How do you grip a patch of leucine, phenylalanine and alanine when it is surrounded by arginine, lysine and glutamate? A binder has to cover the greasy surface without stranding the charges beside it. That is the problem at this mostly helical site on a Sel1 repeat family protein from Corallococcus, and the binder here is a nanobody. Every structure and outcome below is a computed view of the interface, not a lab measurement.

Target, possibly one domain of the protein: MDVPAALRLGHQALSAQNALGATQQFELVLGQDRKNASALMGMGVVNFLRNQQVEALRFLELARAVGNQQARAEASFWMACVRRADRQSKPAQEALRRAVREGWSPPEGNALVDRELQRLSGEGPMFEQLLKEARGRKRAQGRDPQGAGSVSP

Starting nanobody: QVQLQESGGGLVQAGGSLRLSCAVSGSTYRPNVMDWYRQAPGKQRELVASLIGVYFRYYADSVKGRFTITRDNAKNTVYLQMNSLKPEDTAVYYCHAIEVGEDNPDSYYEYWGQGTQVTVSS

This is the structural model for those sequences.
């Protein structure tokens, strides 16, 4: 079993909103590595797509706990999505603020994330401001490392 | 502090059944992951079954269809129902848990039981 290949196929299936295909791949990974943050994150997103909010959060919690800083930020982003879908606006805002503080920025060319960004921005101006901040962080990161000027907050 | 105590092991003839129990104490809530591992003499410890979250269950290919992992939240206990036992199932069975820290969601802890012997005679 090739773990990197299974992770790639699982995330490709997620971007196409193929929850069954994603599940198959992430479960193969978890059978070999129950602490794989990417697979745990993917199962969190699978459960989010299936409207299983409690289960989604439990997978995301573990992904956050076993993962590195990037995984923590991504888990916080997905927790915001889960909370919004569960109509918990204050917890969703807190999770998004945490994701931004942890360095999350939107990935390029991910249709599922783009859909969720649109949904989060529709929750109100604080959500829009947080998402604008996340985008600004990405633009600042893209200017460094060779001779980039300073970026003011 | 989380403690895991296995029970239910013993000697059984091939084709028989056993139910192992893993009692969880010292925790205010159920762990995120509960696993059963086994270790046969001279072999590496191997994952047998896992319960992650509420619904995800994993089984090693060697035990699929014969073993079932379940949880009783009221008793804070995880079970391994083992049916159609074979001599190659003979091993020490260990309960294992992974729990996200209550005071630090960026930390997790792993806990192991002391093990319970399962012996399947031909």
């Amino acid at each position: 079993m090739d773990v990197p290949a299974a992770l790639r196929l699982g995330h490709q299936a997620l971007s196409a909103q193929n929850a069954l295909g994603a599940t198959q791949q992430f479960e193969l990974v978890l059978g070999q590595d129950r602490k794989n943050a990417s697979a745990l994150m993917g199962m969190g997103v699978v459960n989010f797509l299936r409207n299983q909010q409690v289960e989604a959060l439990r997978f995301l919690e573990l992904a956050r706990a076993v993962g590195n800083q990037q995984a923590r930020a991504e888990a916080s982003f997905w927790m915001a999505c889960v909370r919004r879908a569960d109509r918990q606006s204050k917890p969703a805002q807190e999770a998004l603020r945490r994701a931004v503080r942890e360095g999350w920025s939107p990935p390029e060319g991910n249709a599922l994330v783009d859909r969720e960004l649109q949904r989060l921005s529709g929750e109100g101006p604080m959500f829009e401001q947080l998402l604008k901040e996340a985008r600004g962080r990405k633009r600042a990161q893209g200017r460094d490392p060779q001779g980039a000027g300073s970026v003011s907050p | 502090q989380v403690q895991l105590q296995e029970s239910g092991g013993g000697l059984v003839q091939a084709g028989g059944s056993l139910r192992l129990s893993c009692a969880v104490s010292g925790s205010t809530y159920r762990p995120n992951v509960m696993d059963w591992y086994r270790q046969a003499p001279g072999k590496q410890r191997e994952l047998v079954a896992s319960l992650i979250g509420v619904y995800f269950r994993y089984y090693a290919d060697s035990v699929k269809g014969r073993f079932t992992i379940t949880r009783d939240n009221a008793k804070n206990t995880v079970y391994l129902q083992m049916n159609s036992l074979k001599p190659e199932d003979t091993a020490v069975y260990y309960c294992h848990a992974i729990e996200v820290g209550e005071d630090n969601p960026d930390s997790y802890y792993e806990y192991w039981g002391q093990g319970t012997q399962v012996t399947v005679s031909s």

Numbering is sequential along each chain, not by antibody convention. Each candidate is compared with the parent sequence, the best design so far.

## Candidate 1: P31I

Q: Binder P31, in CDR1, only grazes target R58. What does isoleucine do here?

A: It scores below the parent sequence. I31 finds no lasting contact, and the loop may miss proline's stiffness.

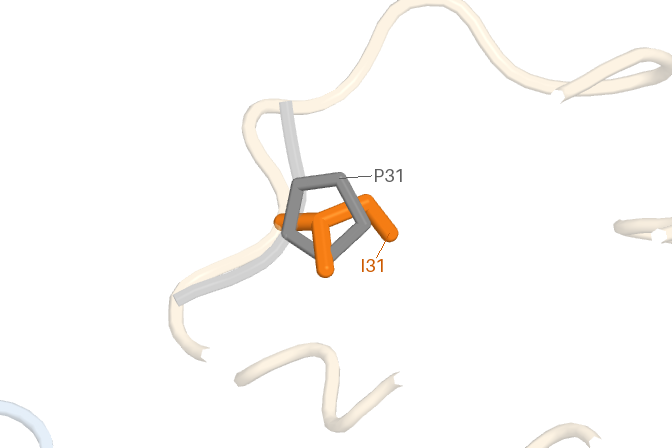
P31I, with the old side chain gray and the new one orange; target residues, blue in close-ups, are too distant to appear. Here and below, any dashes link polar atoms that lie close in one sampled model; the discussion ignores those that don't recur across predictions.

## Candidate 2: Y108K

Q: In CDR3, Y108 rests against target K35, A65 and V66. What if it becomes lysine?

A: The candidate is predicted to bind far worse. K108 merely brushes target A65, and binder I98 and V100 lose some packing too. A flexible, charged chain probably cannot replace the broad ring.

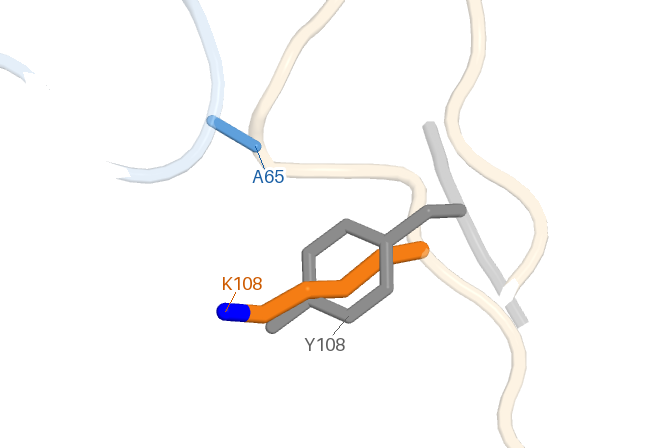
Y108K near target A65, with the old binder laid onto the new pose.

## Candidate 3: N32Q and S107N

Q: CDR1's N32 leans on target L62, while CDR3's S107 skims target A65. What happens when both grow?

A: The modelled interface deteriorates. Q32 leaves target L62 and hardly reaches E61, while binder N107 stays peripheral. The lost packing may matter, but neither mutation is tested alone.

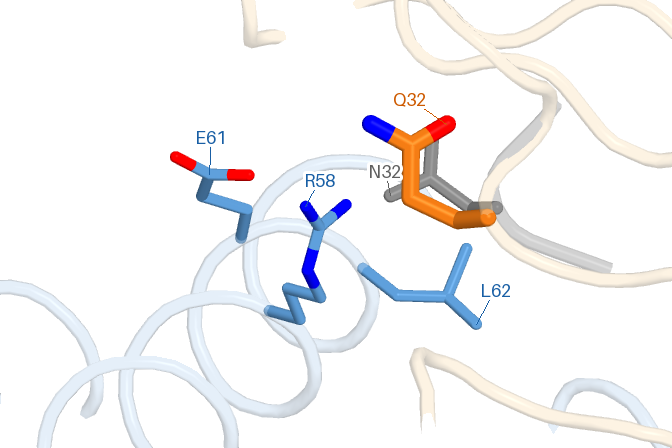
N32Q with target R58, E61 and L62.

## Candidate 4: V54E

Q: V54, in CDR2, touches target E55 and makes a backbone hydrogen bond to it. How does glutamate fare?

A: It scores about level, and the parent sequence stays. E54 keeps the bond and forms a salt bridge with target R58, a gain perhaps offset by the cost of shedding water.

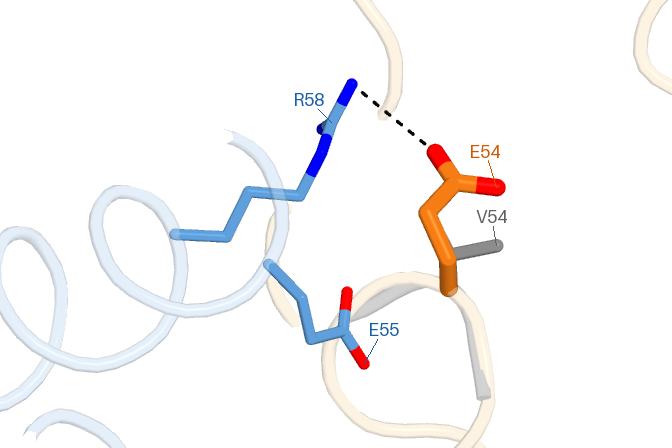
V54E with target E55 and R58.

## Candidate 5: P31G and Y108P

Q: Binder P31 grazes target R58, and binder Y108 covers target K35, A65 and V66. What do glycine and proline bring?

A: The pair is computed to be strongly unfavorable. G31 remains marginal and P108 holds no steady contact. Losing the ring is a likely cause, though both mutations could also reshape their loops.

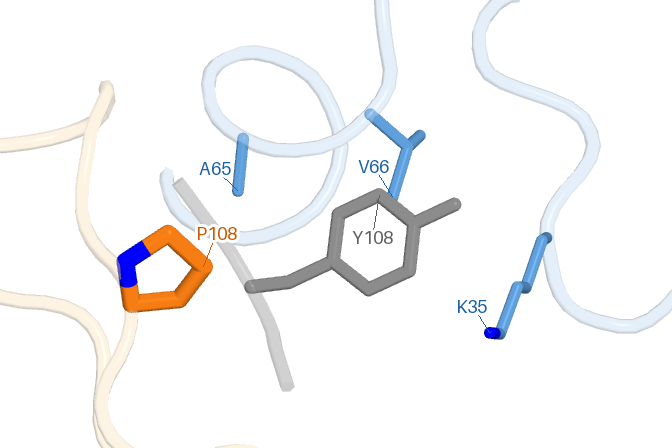
Y108P with target K35, A65 and V66.

## Candidate 6: N32S and Y58E

Q: Binder N32 meets target L62, and CDR2's Y58 lies on target G31. What about serine and glutamate?

A: This candidate scores far below the parent sequence. It has no reliable placement on the target, so contacts cannot explain the drop.

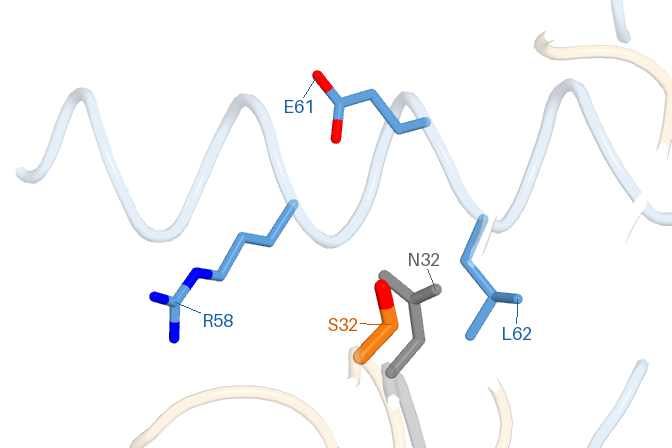
N32S with target R58, E61 and L62.

## Candidate 7: S50R

Q: CDR2's S50 just reaches target R34. What does a long arginine change?

A: Predicted binding is much the same, and the mutation is not kept. R50 hydrogen bonds to the target backbone at L30 and G31, but presses against target R34, whose like charge may cancel the benefit.

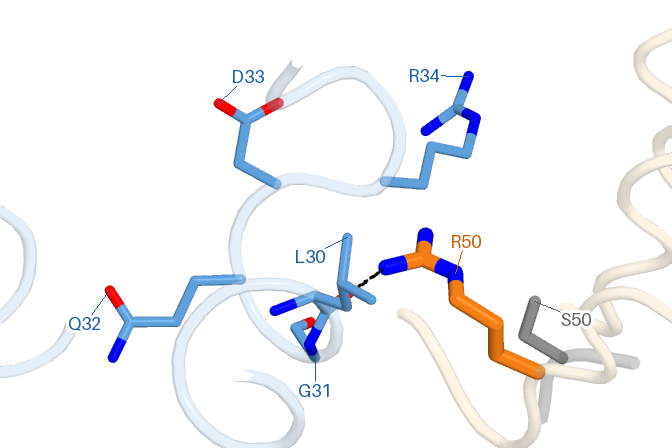
S50R with target L30 through R34.

## Candidate 8: I98F

Q: I98, in CDR3, sits against target K35. How does phenylalanine compare?

A: It is predicted to bind worse. F98 reaches target L62 as well as K35, but binder Y37 loses its hydrogen bond to target R34. The ring may nudge its neighbors, though the contacts offer no clear explanation.

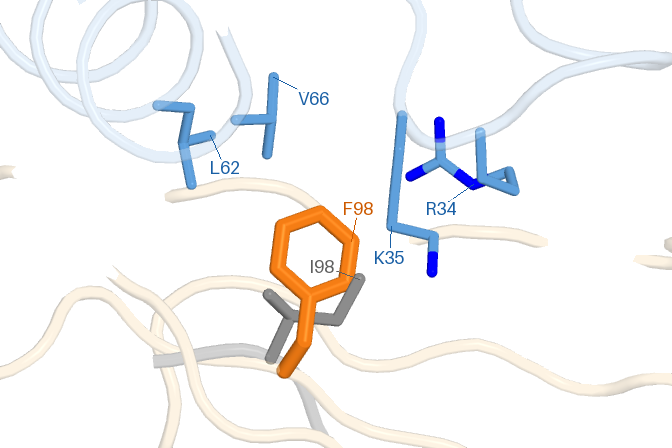
I98F with target R34, K35, L62 and V66.

## Candidate 9: P105K and Y108L

Q: CDR3's P105 lightly touches target R64, A65 and R98, while binder Y108 lies across target K35, A65 and V66. What follows from lysine and leucine?

A: The modelled interface deteriorates sharply, leaving no trustworthy pose. That fits a need for the tyrosine, although P105K may share the blame.

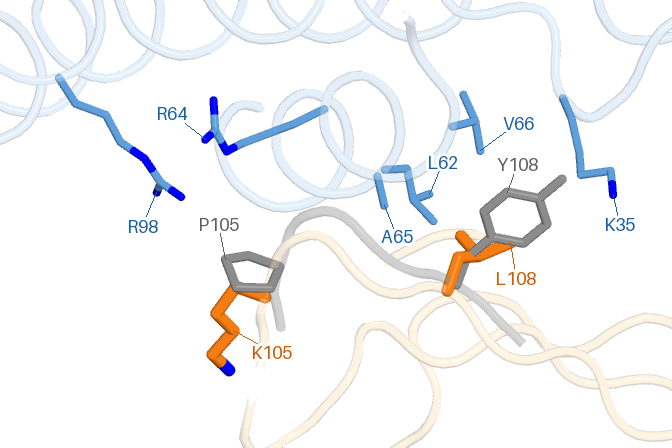
Y108L and P105K with target K35, R64, A65, V66 and R98.

## Candidate 10: Y58M

Q: Binder Y58 covers target G31. What if methionine takes its place?

A: The two score about equally, so the parent sequence stands. M58 settles on target L30 instead, suggesting that this position does not need a ring.

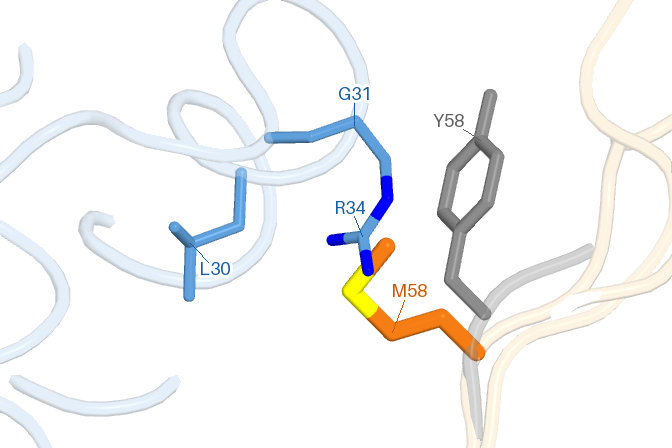
Y58M with target L30, G31 and R34.

## Candidate 11: G53D and Y55F

Q: In CDR2, G53 brushes target E55, and binder Y55 skims target Q52 and E55. How do aspartate and phenylalanine do?

A: Together they are computed to be unfavorable. D53 forms a salt bridge with target R58, and both new residues meet target F59, but binder V54 loses its backbone bond to target E55. Replacing glycine may distort the turn, though that is not isolated.

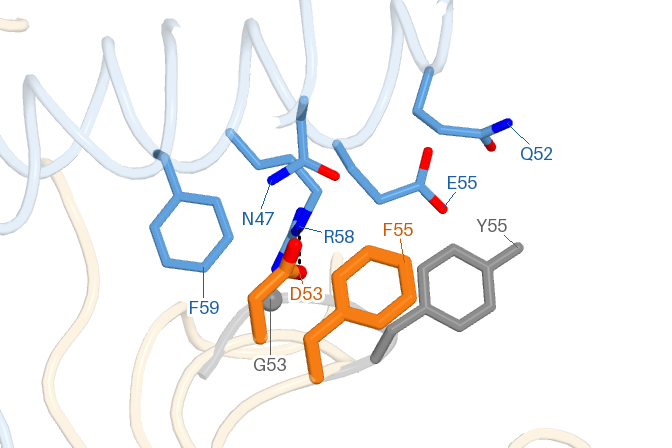
G53D and Y55F with target N47, Q52, E55, R58 and F59.

## Candidate 12: V100W

Q: CDR3's V100 nestles among target E61, L62 and A65. What does tryptophan do there?

A: It scores far below valine, with no dependable pose. The double ring is probably too large for this spot on the helix.

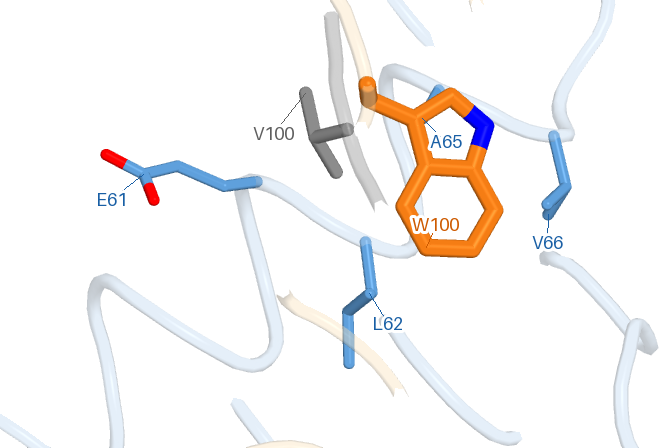
V100W with target E61, L62, A65 and V66.

## Candidate 13: V54H

Q: Binder V54 holds target E55 through packing and a backbone hydrogen bond. What about histidine?

A: The mutation is computed to be roughly neutral and is not carried forward. H54 keeps both contacts. As with glutamate, the backbone seems to matter more than the side chain.

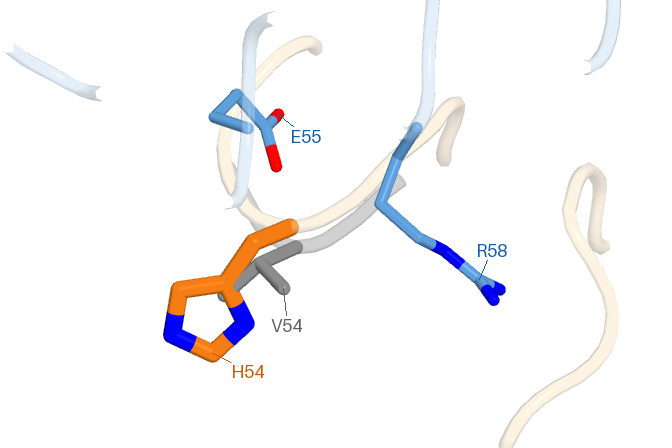
V54H with target E55 and R58.

## Candidate 14: D106Y and Y108Q

Q: CDR3's D106 forms a salt bridge with target R64, and binder Y108 spans target K35, A65 and V66. What if they become tyrosine and glutamine?

A: Binding is predicted to be far worse. Y106 trades the salt bridge for packing and a hydrogen bond with target R72, while binder Q108 scarcely meets target A65 and V66. A ring at 106 apparently cannot make up for these losses.

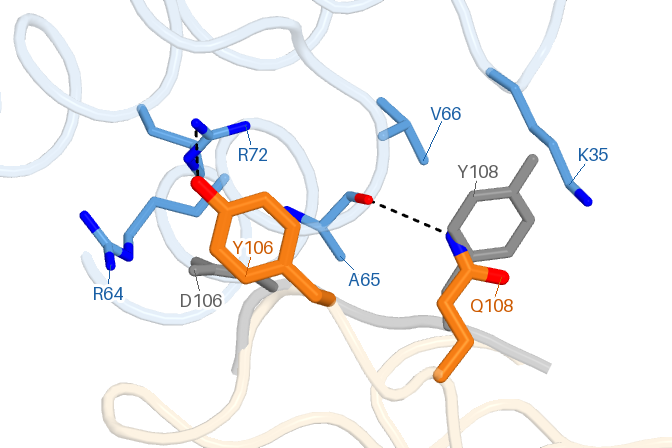
D106Y and Y108Q with target K35, R64, A65, V66 and R72.

## Candidate 15: I52V and Y58Q

Q: CDR2's I52 contacts target R34 and F59, and binder Y58 sits on target G31. How do valine and glutamine compare?

A: The modelled interface improves, and this becomes the parent sequence. V52 rests on target R58 and F59, and binder Q58 on target E27. Binder N32 and S50 gain hydrogen bonds to target E61 and R34, respectively, though framework Y37 and L47 let go of that arginine. Smaller side chains may let CDR2 seat differently, but neither mutation can take sole credit.

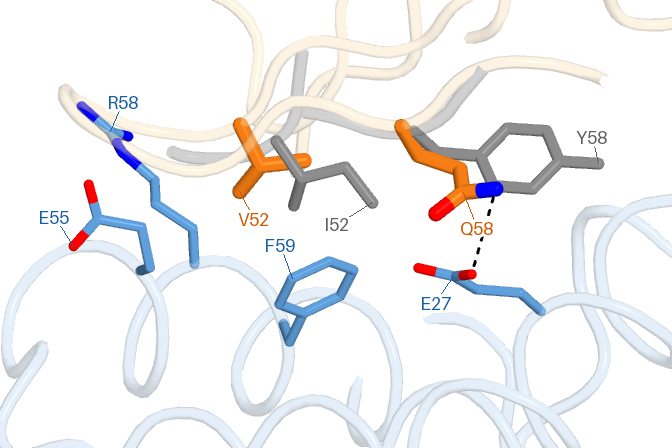
I52V and Y58Q with target E27, E55, R58 and F59, the old binder laid onto the new pose.

## Candidate 16: V100W and P105L

Q: Binder V100 fits against target E61, L62 and A65, while binder P105 grazes target E61, R64 and A65. What do tryptophan and leucine do in this background?

A: They are computed to be strongly unfavorable, and no convincing pose emerges. V100W alone does the same in the starting design, so its bulk is the likely cause.

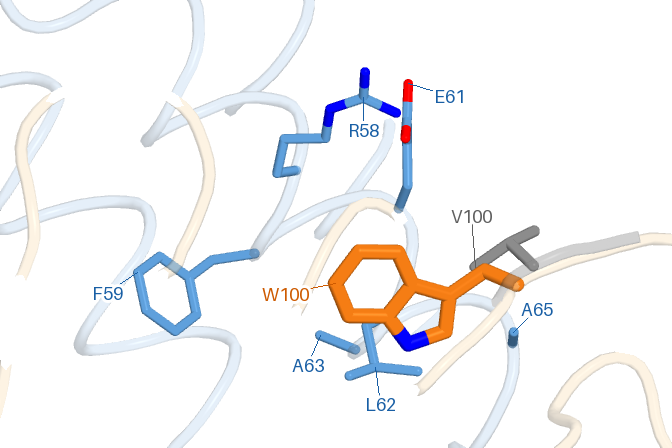
V100W, laid onto the earlier design's pose, with target R58, F59, E61, L62 and A65.

## Candidate 17: V33L

Q: CDR1's V33 makes only faint contact with target R34 and L62. What does leucine change?

A: It scores above the parent sequence and is kept. L33 packs against target R34, F59 and L62, and binder L47 regains its contact with that arginine. The extra carbon probably fills a gap over the hydrophobic patch.

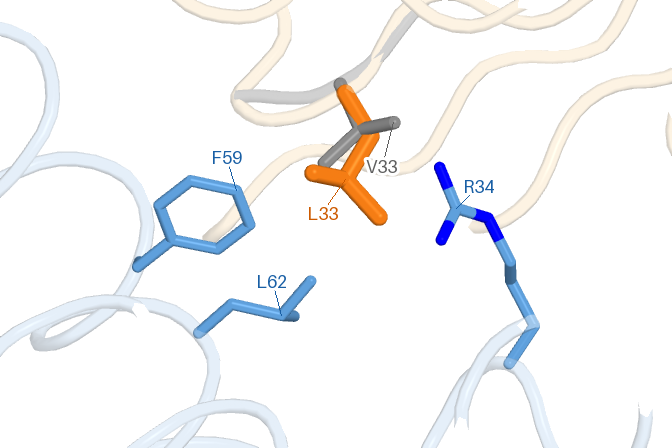
V33L with target R34, F59 and L62.

## What the predictions favor

The best design is candidate 17, carrying V33L, I52V and Y58Q. It is predicted to bind far better than the start, with a confidently modelled interface.

Final sequence: QVQLQESGGGLVQAGGSLRLSCAVSGSTYRPNLMDWYRQAPGKQRELVASLVGVYFRQYADSVKGRFTITRDNAKNTVYLQMNSLKPEDTAVYYCHAIEVGEDNPDSYYEYWGQGTQVTVSS

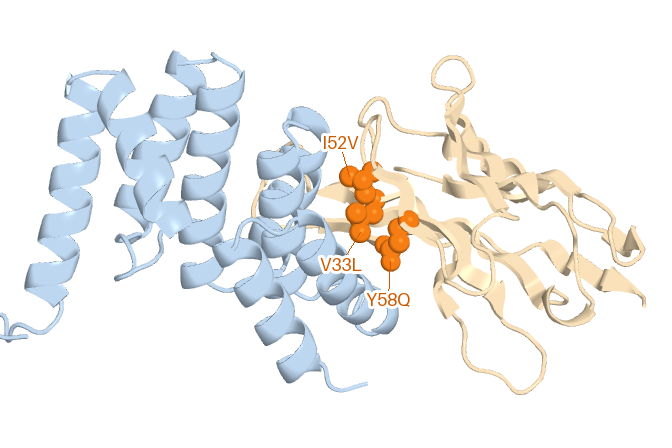
The final complex, target pale blue and binder pale orange, with side chains that differ from the start as orange spheres.

The predictions favor modest aliphatic side chains over target F59, L62 and A65: leucine at binder position 33, valine at 52 and 100, and isoleucine at 98. They also favor tyrosine at 108, lying across target K35, A65 and V66. Every candidate that replaces it scores far lower.

Around that core, the target's charges find polar partners. Binder D35 and S50 engage target R34, binder E110 pairs with target K35, and binder D106 with target R64 and R72. Binder N32 hydrogen bonds to target E61, and the CDR2 backbone to target E55. Binder positions 54 and 58 tolerate some variety.

The predictions disfavor bulky rings at binder positions 98 and 100, and warn against replacing P31, N32 or G53, although the last two change only alongside other mutations. They also caution against trusting a new salt bridge: neither candidate that adds one to target R58 scores above its parent sequence.